The target was an enoyl reductase (ER) domain-containing protein from Alphaproteobacteria.

Target sequence: MKGMTVEYLLNRTHKVQPGEDVLFWAASGGVGQLAGQWGRHLGARMIGVTSGPENCAAILKLGYADAIDRKREDVAARVRELTGGKGVSVVYDSVGAASFEASIKSLARYGLFVSFGATTGEAPPVPPSLLQKSGSLYFTRPTLADYVADRADLLASAAAVFDLVARGVLSVNINQRFPLAEVAAAHRALESGQTTGSTVLIP

Starting minibinder sequence: SERGRRLAREAVIFFALFSDELSLDEKVDVFLELLDVDEDDFEKALKEIEENYDDPELIEFARSVLEKKRS

Folding the sequences together gives this model.
């Protein structure tokens, strides 16, 4: 889920460019952790939303240029401060209902709202006049199934993710999938120095 | 062998990245299309996976890769 979701969000739903300001919700989650690393690789200024000072510190280490603690800060106001009043060109929002207003307010003129999840419930209905009044915005609700429906796209997406892991651009926590005994086994394999390919770093 | 150990590590990385996004059959097909897997080398990789991981789904993936390669 996480690798190919980040690939299509940052490469295809919106092709993130060097120097771009990007807001990413749930930055401490599995998708958010990869998005920070990938977005930095693309040269974007990734602004992550999470909760609590420990999570904010953690995402900064992963590649987010800025971290917003939604429990302590007004997200939209903070985004405006960080972007010199302009707002971000794109918002990636997996939160839905709870984040909708802040996401709209964080967007620059002509900005794109990417709604790719709804952990707090689906975003409210989006009347066309809201998009007009908020700066001639674009809104999309993508699904992975569409972005990998063509086999060529599926293979390209998987290859792109694997390439960045192999090159050390993305660090994945493979130990979250496996029991503690397998953590010890994975560490022994890494420490043996018997790989001739890429090494997976556990953050 | 070194190549077997490398293929085991690549299979683990691939499975960890895509475990929730693809069906078992899709994972096997994509893995085999992306990686040039020699049957004998991957048989050694499967043994490495079985010895170092206690994850039934990962082991089933690795066994399915070997079975598909043979067919």
């Amino acid at each position: 889920m996480k690798g190919m979701t980040v690939e299509y969000l940052l490469n295809r739903t919106h092709k993130v460019q060097p120097g771009e300001d990007v807001l990413f919700w749930a930055a401490s989650g599995g998708v958010g952790q990869l998005a920070g690393q990938w977005g930095r690789h693309l040269g974007a200024r990734m602004i992550g939303v999470t909760s609590g000072p420990e999570n904010c510190a953690a995402i900064l280490k992963l590649g987010y240029a800025d971290a917003i603690d939604r429990k302590r800060e007004d997200v939209a106001a903070r985004v405006r401060e960080l972007t010199g009043g302009k707002g971000v060109s794109v918002v990636y929002d997996s939160v839905g209902a709870a984040s909708f207003e802040a996401s709209i307010k964080s967007l620059a003129r002509y900005g794109l709202f990417v709604s790719f999840g709804a952990t707090t419930g689906e975003a409210p209905p989006v009347p066309p006049s809201l998009l007009q009044k908020s700066g001639s915005l674009y809104f999309t609700r993508p699904t992975l199934a569409d972005y990998v429906a063509d086999r060529a796209d599926l293979l390209a997406s998987a290859a792109a993710v694997f390439d960045l892991v192999a090159r050390g651009v993305l660090s994945v926590n493979i130990n979250q999938r496996f029991p503690l005994a397998e953590v010890a086994a994975a560490h022994r394999a890494l420490e043996s120095g018997q790989t001739t390919g890429s090494t997976v770093l556990i953050p | 062998s070194e190549r077997g150990r490398r293929l085991a590590r690549e299979a683990v990385i691939f499975f960890a990245l895509f475990s929730d996004e693809l069906s078992l059959d899709e994972k096997v097909d994509v893995f085999l299309e992306l990686l040039d897997v020699d049957e004998d080398d991957f048989e050694k990789a499967l043994k490495e996976i079985e010895e170092n991981y206690d994850d039934p789904e990962l082991i089933e993936f690795a066994r399915s890769v070997l079975e598909k390669k043979r067919s």

Every structure and binding outcome described here was computed, not measured in an experiment.

The R5Y+E57F mutant was predicted to bind far less tightly than the starting design. Binder Arg5 had no steady target contact, but Glu57 formed a salt bridge with target Arg177, which phenylalanine cannot make. The mutant could not be placed reliably on the target, so neither mutation could be singled out.

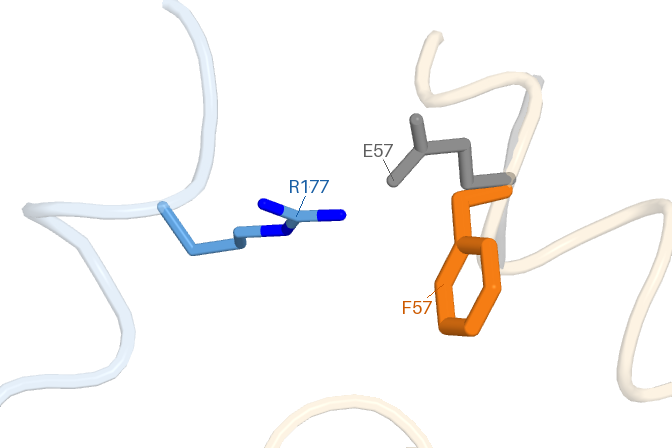
E57F overlaid on the earlier pose beside target Arg177, with the old side chain gray, the new one orange and target residues blue. Dashes in these pictures mark polar contacts in a single prediction; the description keeps to bonds found in a majority of the models.

With E2D, predicted binding suffered badly. This mutation merely shortened an acidic binder side chain that had no steady partner, yet no dependable complex emerged. The contacts did not explain the loss.

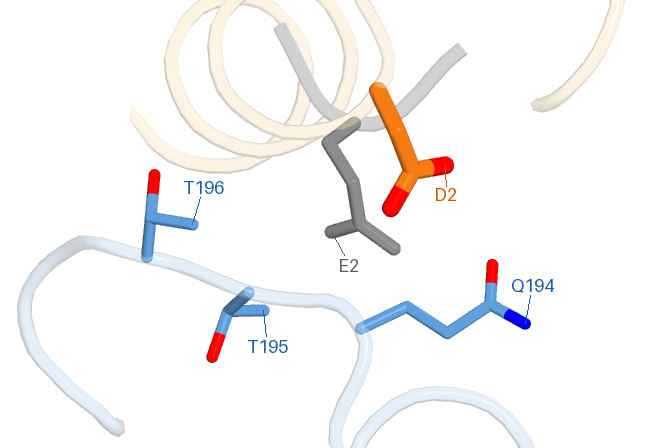
E2D overlaid on the earlier pose, with target Gln194, Thr195 and Thr196.

E48I improved predicted binding, and this mutant became the current lead. Neither glutamate nor isoleucine at this helix 3 position made steady contact with the target, so the benefit was probably indirect. The binder shifted, bringing its Leu17 against target Phe162 and breaking the salt bridge from its Asp20 to target Lys2.

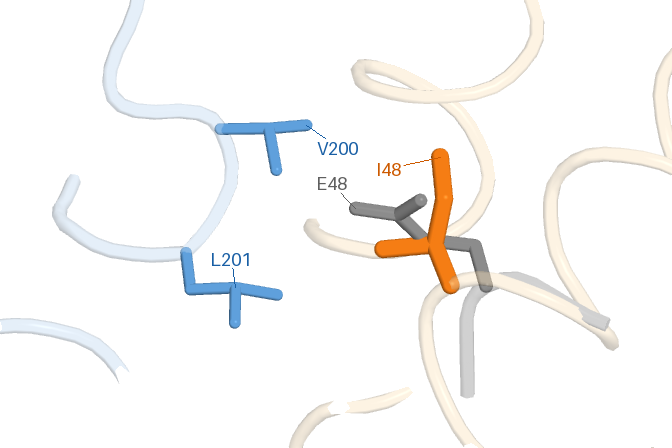
E48I, with target Val200 and Leu201.

The L17F+F18Y+D55E mutant formed a much weaker modelled complex than the current lead. In binder helix 1, Phe17 kept target Val165 but traded Phe162 and Val172 for Met1 and Val161. Binder Tyr18 retained the old packing and added hydrogen bonds to the backbone of target Ala158 and Phe162, while binder Glu55 preserved the salt bridge to target Arg177. The larger side chains may have fitted the hydrophobic surface poorly, though none was tested alone.

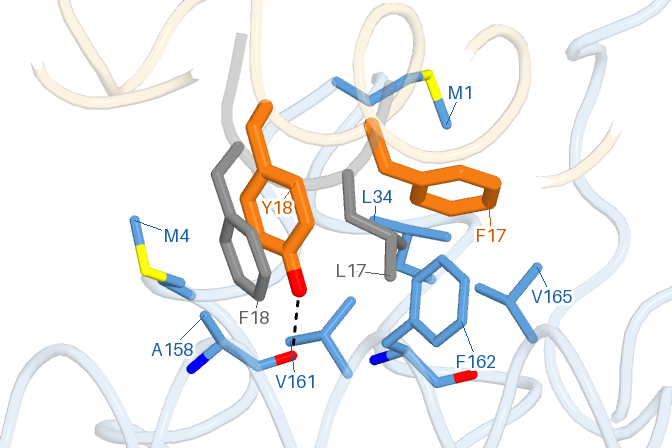
L17F+F18Y, with target residues including Met1, Ala158, Val161, Phe162 and Val165.

For E10N+A16K, computed binding fell sharply. In the current lead, Glu10 lay against target Phe162 and Ala16 against target Ile174. The mutations made helix 1 more positive, but without a trustworthy pose the cause remained unclear.

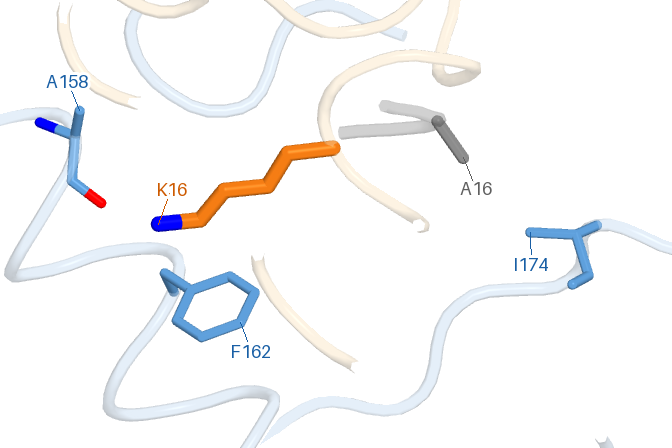
A16K overlaid on the earlier pose, with target Ala158, Phe162 and Ile174.

R9E+F14R+F18Y greatly weakened predicted binding and left the binder's placement uncertain. Binder Arg9 had only grazed the target, whereas Phe14 had rested on target Phe162, and Phe18 on target Met4, Ala158 and Val161. Bringing a charge and a hydroxyl onto this nonpolar patch was plausibly costly, since polar groups resist losing their water.

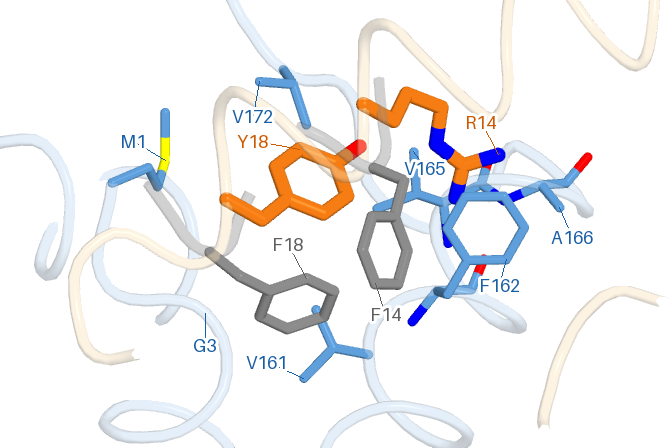
F14R+F18Y overlaid on the earlier pose, with target residues including Val161, Phe162 and Val165.

The L34W+E57M mutant was expected to bind less tightly than the current lead. In binder helix 2, Leu34 had touched target Ala158 and Ala159, but tryptophan reached only Ala159. Binder Met57 lost the salt bridge to target Arg177, and binder Phe14 left target Phe162 as the pose moved. The indole may have been too bulky for this close approach between helices.

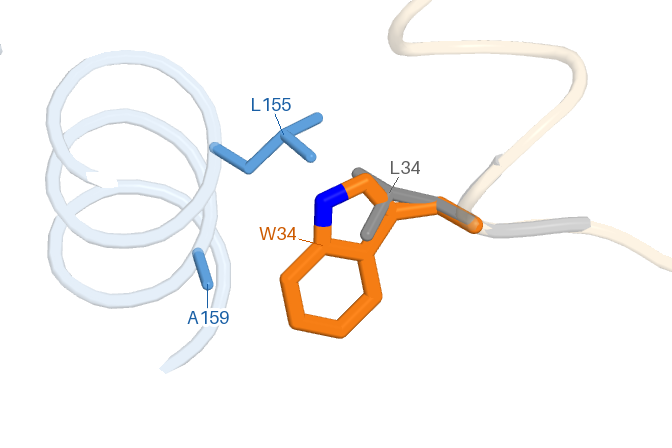
L34W, with the old binder overlaid on the new pose near target Leu155 and Ala159.

With A16K+L34V+D40E, predicted binding improved, and all three mutations entered the current lead. Where alanine had touched only target Ile174, binder Lys16 also reached Val172 and made a backbone-to-backbone hydrogen bond with target Met1. Binder Val34 kept target Ala159, and position 40 still had no steady contact. The binder's Arg9, Val12 and Ile13 settled onto target Ile174, while contacts with target Phe178 and Arg177 were lost. Closer packing around Ile174, helped by lysine's long hydrocarbon stem, may have outweighed those losses.

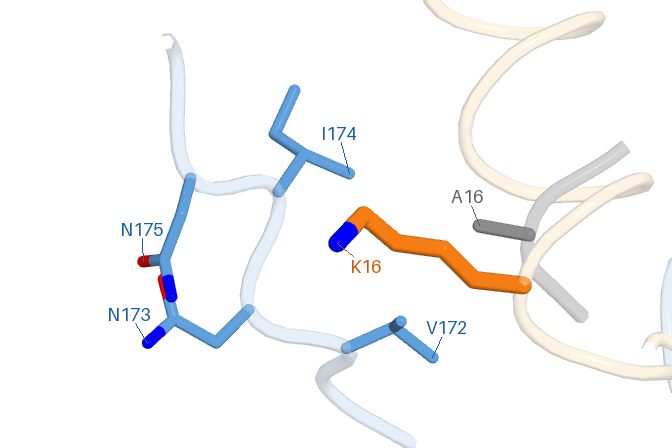
A16K, with target Val172, Asn173, Ile174 and Asn175.

E10N+K27L strengthened computed binding, and both mutations were carried forward. Binder Asn10 lay on target Phe162 as glutamate had, and position 27 had no steady contact before or after. The pose shifted, and binder Ser19 and Asp20 lost contacts with target Met1, so the contacts offered no clear explanation. E10N and A16K had fared badly as a pair but now coexisted in the current lead, suggesting that their effect depended on the surrounding sequence.

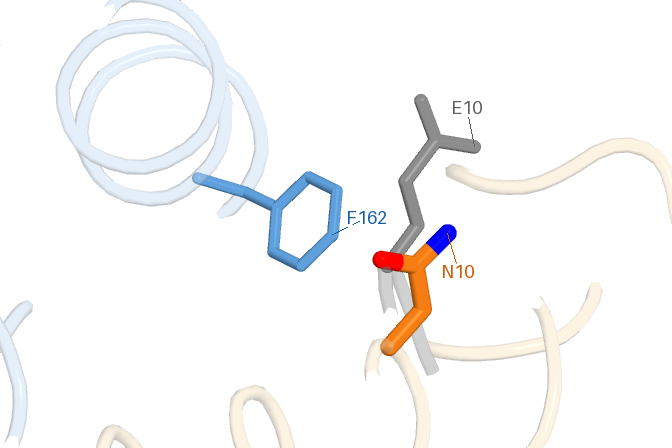
E10N, with target Phe162.

The I48V mutant was predicted to bind about as tightly as the current lead, which kept Ile48. Neither branched side chain engaged the target steadily, consistent with the small trim mattering little.

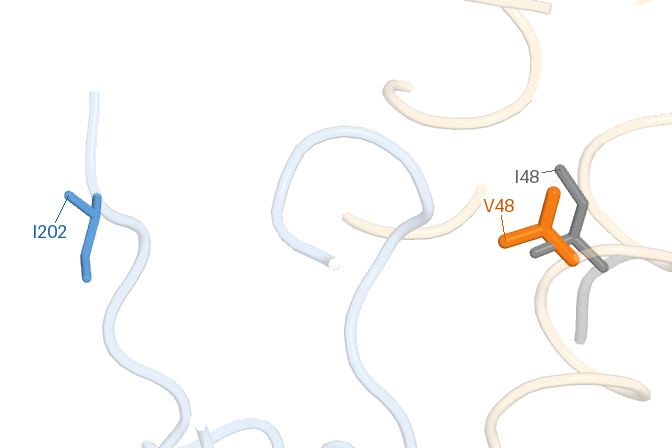
I48V, with target Ile202.

For D20N+E21P+L35M, modelled binding suffered greatly. Glu21, in the loop after binder helix 1, had hydrogen-bonded to the backbone of target Gly3, Met4 and Thr5 and to the Thr5 side chain. Proline made none of these bonds and simply leaned on target Met1 and Leu144. Binder Asn20 still bonded to target Met1 and Met35 still met target Phe162, but binder Leu17 lost target Val161 and Val165. A carboxylate suits the exposed amides at the start of a helix, making E21P the likeliest, though unisolated, cause.

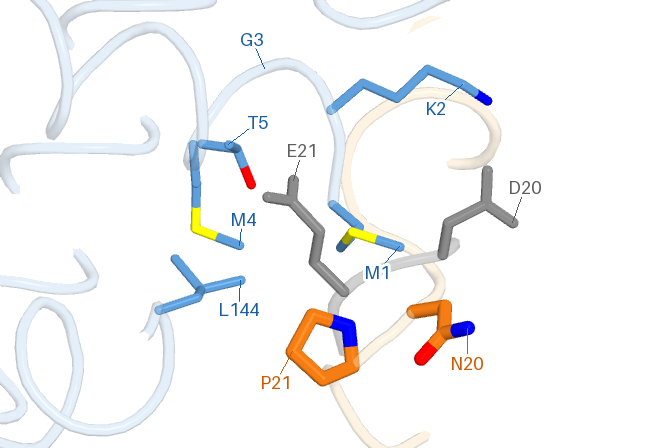
D20N+E21P, with target Met1 through Thr5 and Leu144.

R6E+K16A+L35H weakened predicted binding. Binder position 6 had no steady contact either way, and His35 touched target Phe162 as leucine had. Binder Ala16 kept the backbone bond to target Met1 but gave up lysine's packing along target Val172, Asn173 and Ile174 and its hydrogen bond to the Asn173 backbone. The shorter reach probably contributed, although the more polar histidine may have too.

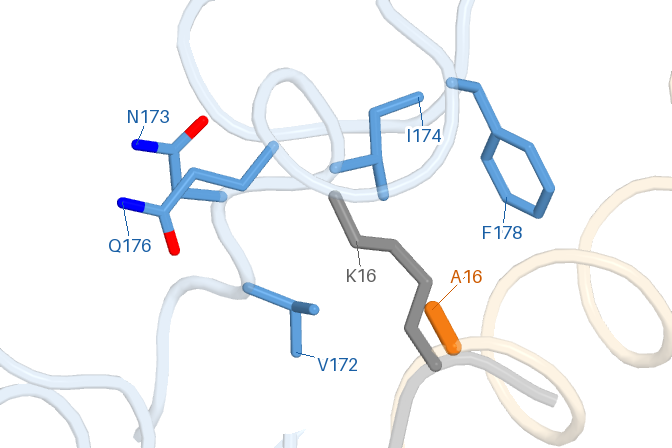
K16A, with target Val172, Asn173, Ile174, Gln176 and Phe178.

The computed complex with the V30E+E51K mutant was far weaker than that with the current lead. Binder Glu30 stayed against target Leu154 and Leu155 and added a salt bridge to Arg151, while binder position 51 lost its backbone hydrogen bond to target Arg177. A charge pressed against leucines may have cost more than the salt bridge repaid, though E51K could share the blame.

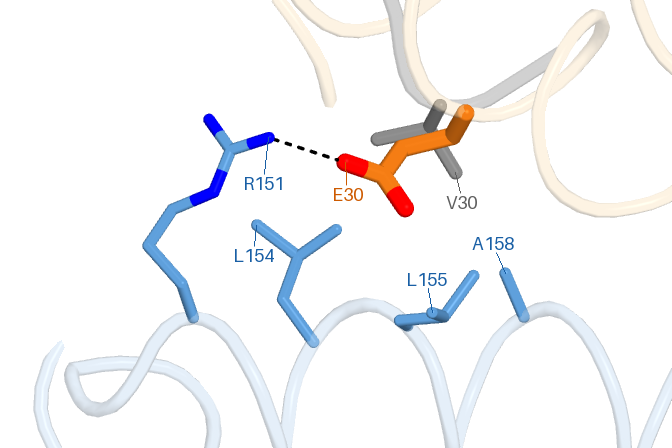
V30E, with target Arg151, Leu154, Leu155 and Ala158.

With R5S+V34A+D54P, predicted binding declined. Binder Ser5 gained a hydrogen bond to target Glu182, where arginine had only brushed Ile202, and position 54 had no steady partner in either form. Binder Ala34 no longer reached target Ala159, and binder Leu35 came away from target Phe162. Alanine may have been too small to hold this packing, or proline may have reshaped its loop.

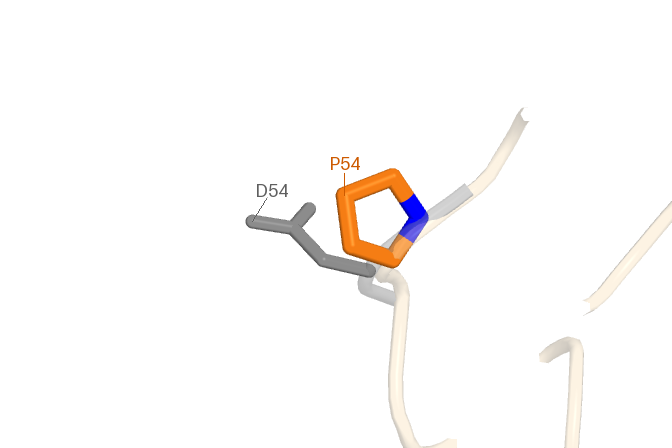
D54P, with the old binder overlaid on the new pose and no target residue close enough to draw.

D20W+D54L had essentially no effect on predicted binding, and the current lead stood. Binder Trp20 stayed against target Lys2 but lost aspartate's hydrogen bond to the Met1 backbone. Binder Leu54 found a new contact with target Leu201, while binder Tyr53 left target Gln176. Gains and losses may have cancelled.

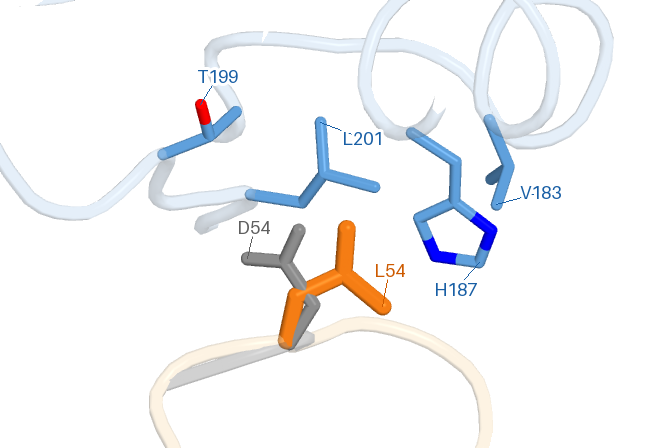
D54L, with the old binder overlaid on the new pose near target Val183, His187, Thr199 and Leu201.

The R9G+Y53R mutant was expected to bind less tightly than the current lead. Binder Arg9 had lain across target Ile174 and Leu180, while binder Tyr53 had touched target Gln176 and hydrogen-bonded to the Ile174 backbone. Neither replacement held a steady contact, and glycine also tends to destabilize helices. A new salt bridge from binder Asp29 to target Arg151 apparently did not compensate.

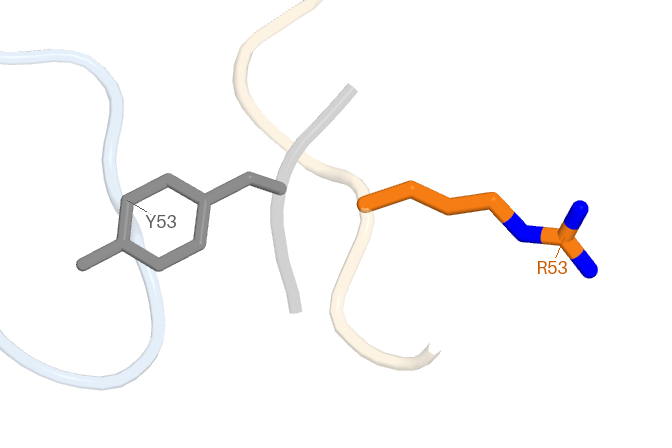
Y53R, with the old binder overlaid on the new pose and no target residue close enough to draw.

The best design overall carried E10N+A16K+K27L+L34V+D40E+E48I. Its interface was modelled with confidence, and it was predicted to bind far better than the starting design.

Final sequence: SERGRRLARNAVIFFKLFSDELSLDELVDVFLEVLDVDEEDFEKALKIIEENYDDPELIEFARSVLEKKRS

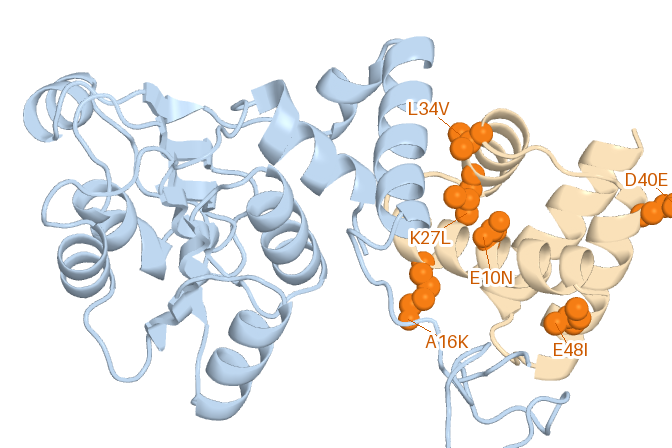
The final complex, with the target pale blue, the binder pale orange and side chains that differ from the start as orange spheres.

The predictions favored a binder whose helix 1 laid nonpolar Ile13, Phe14, Leu17 and Phe18 on the target surface formed by Met4, Ala158, Val161, Phe162, Val165 and Val172. Around target Ile174, they favored the long side chains of binder Arg9 and Lys16, supported by Val12 and a hydrogen-bonding Tyr53. Binder Glu21 supplied a carboxylate for the backbone of target Gly3 through Thr5. In helix 2, modest hydrophobic side chains suited the target, with binder Val30 against target Leu154 and Leu155 and binder Val34 against target Ala159.

The predictions disfavored mutants with a charge at binder position 14 or 30, phenylalanine at 17, tyrosine at 18, proline at 21, tryptophan or alanine at 34, or side chains cut back at 9 or 16. Each of these came with other mutations, so the individual penalties remained inferences. Overall, the models favored well-fitted nonpolar packing and hydrogen bonds to the target backbone over extra salt bridges, and they responded even to binder positions without steady contact, preferring glutamate to aspartate at 2 and isoleucine or valine at 48.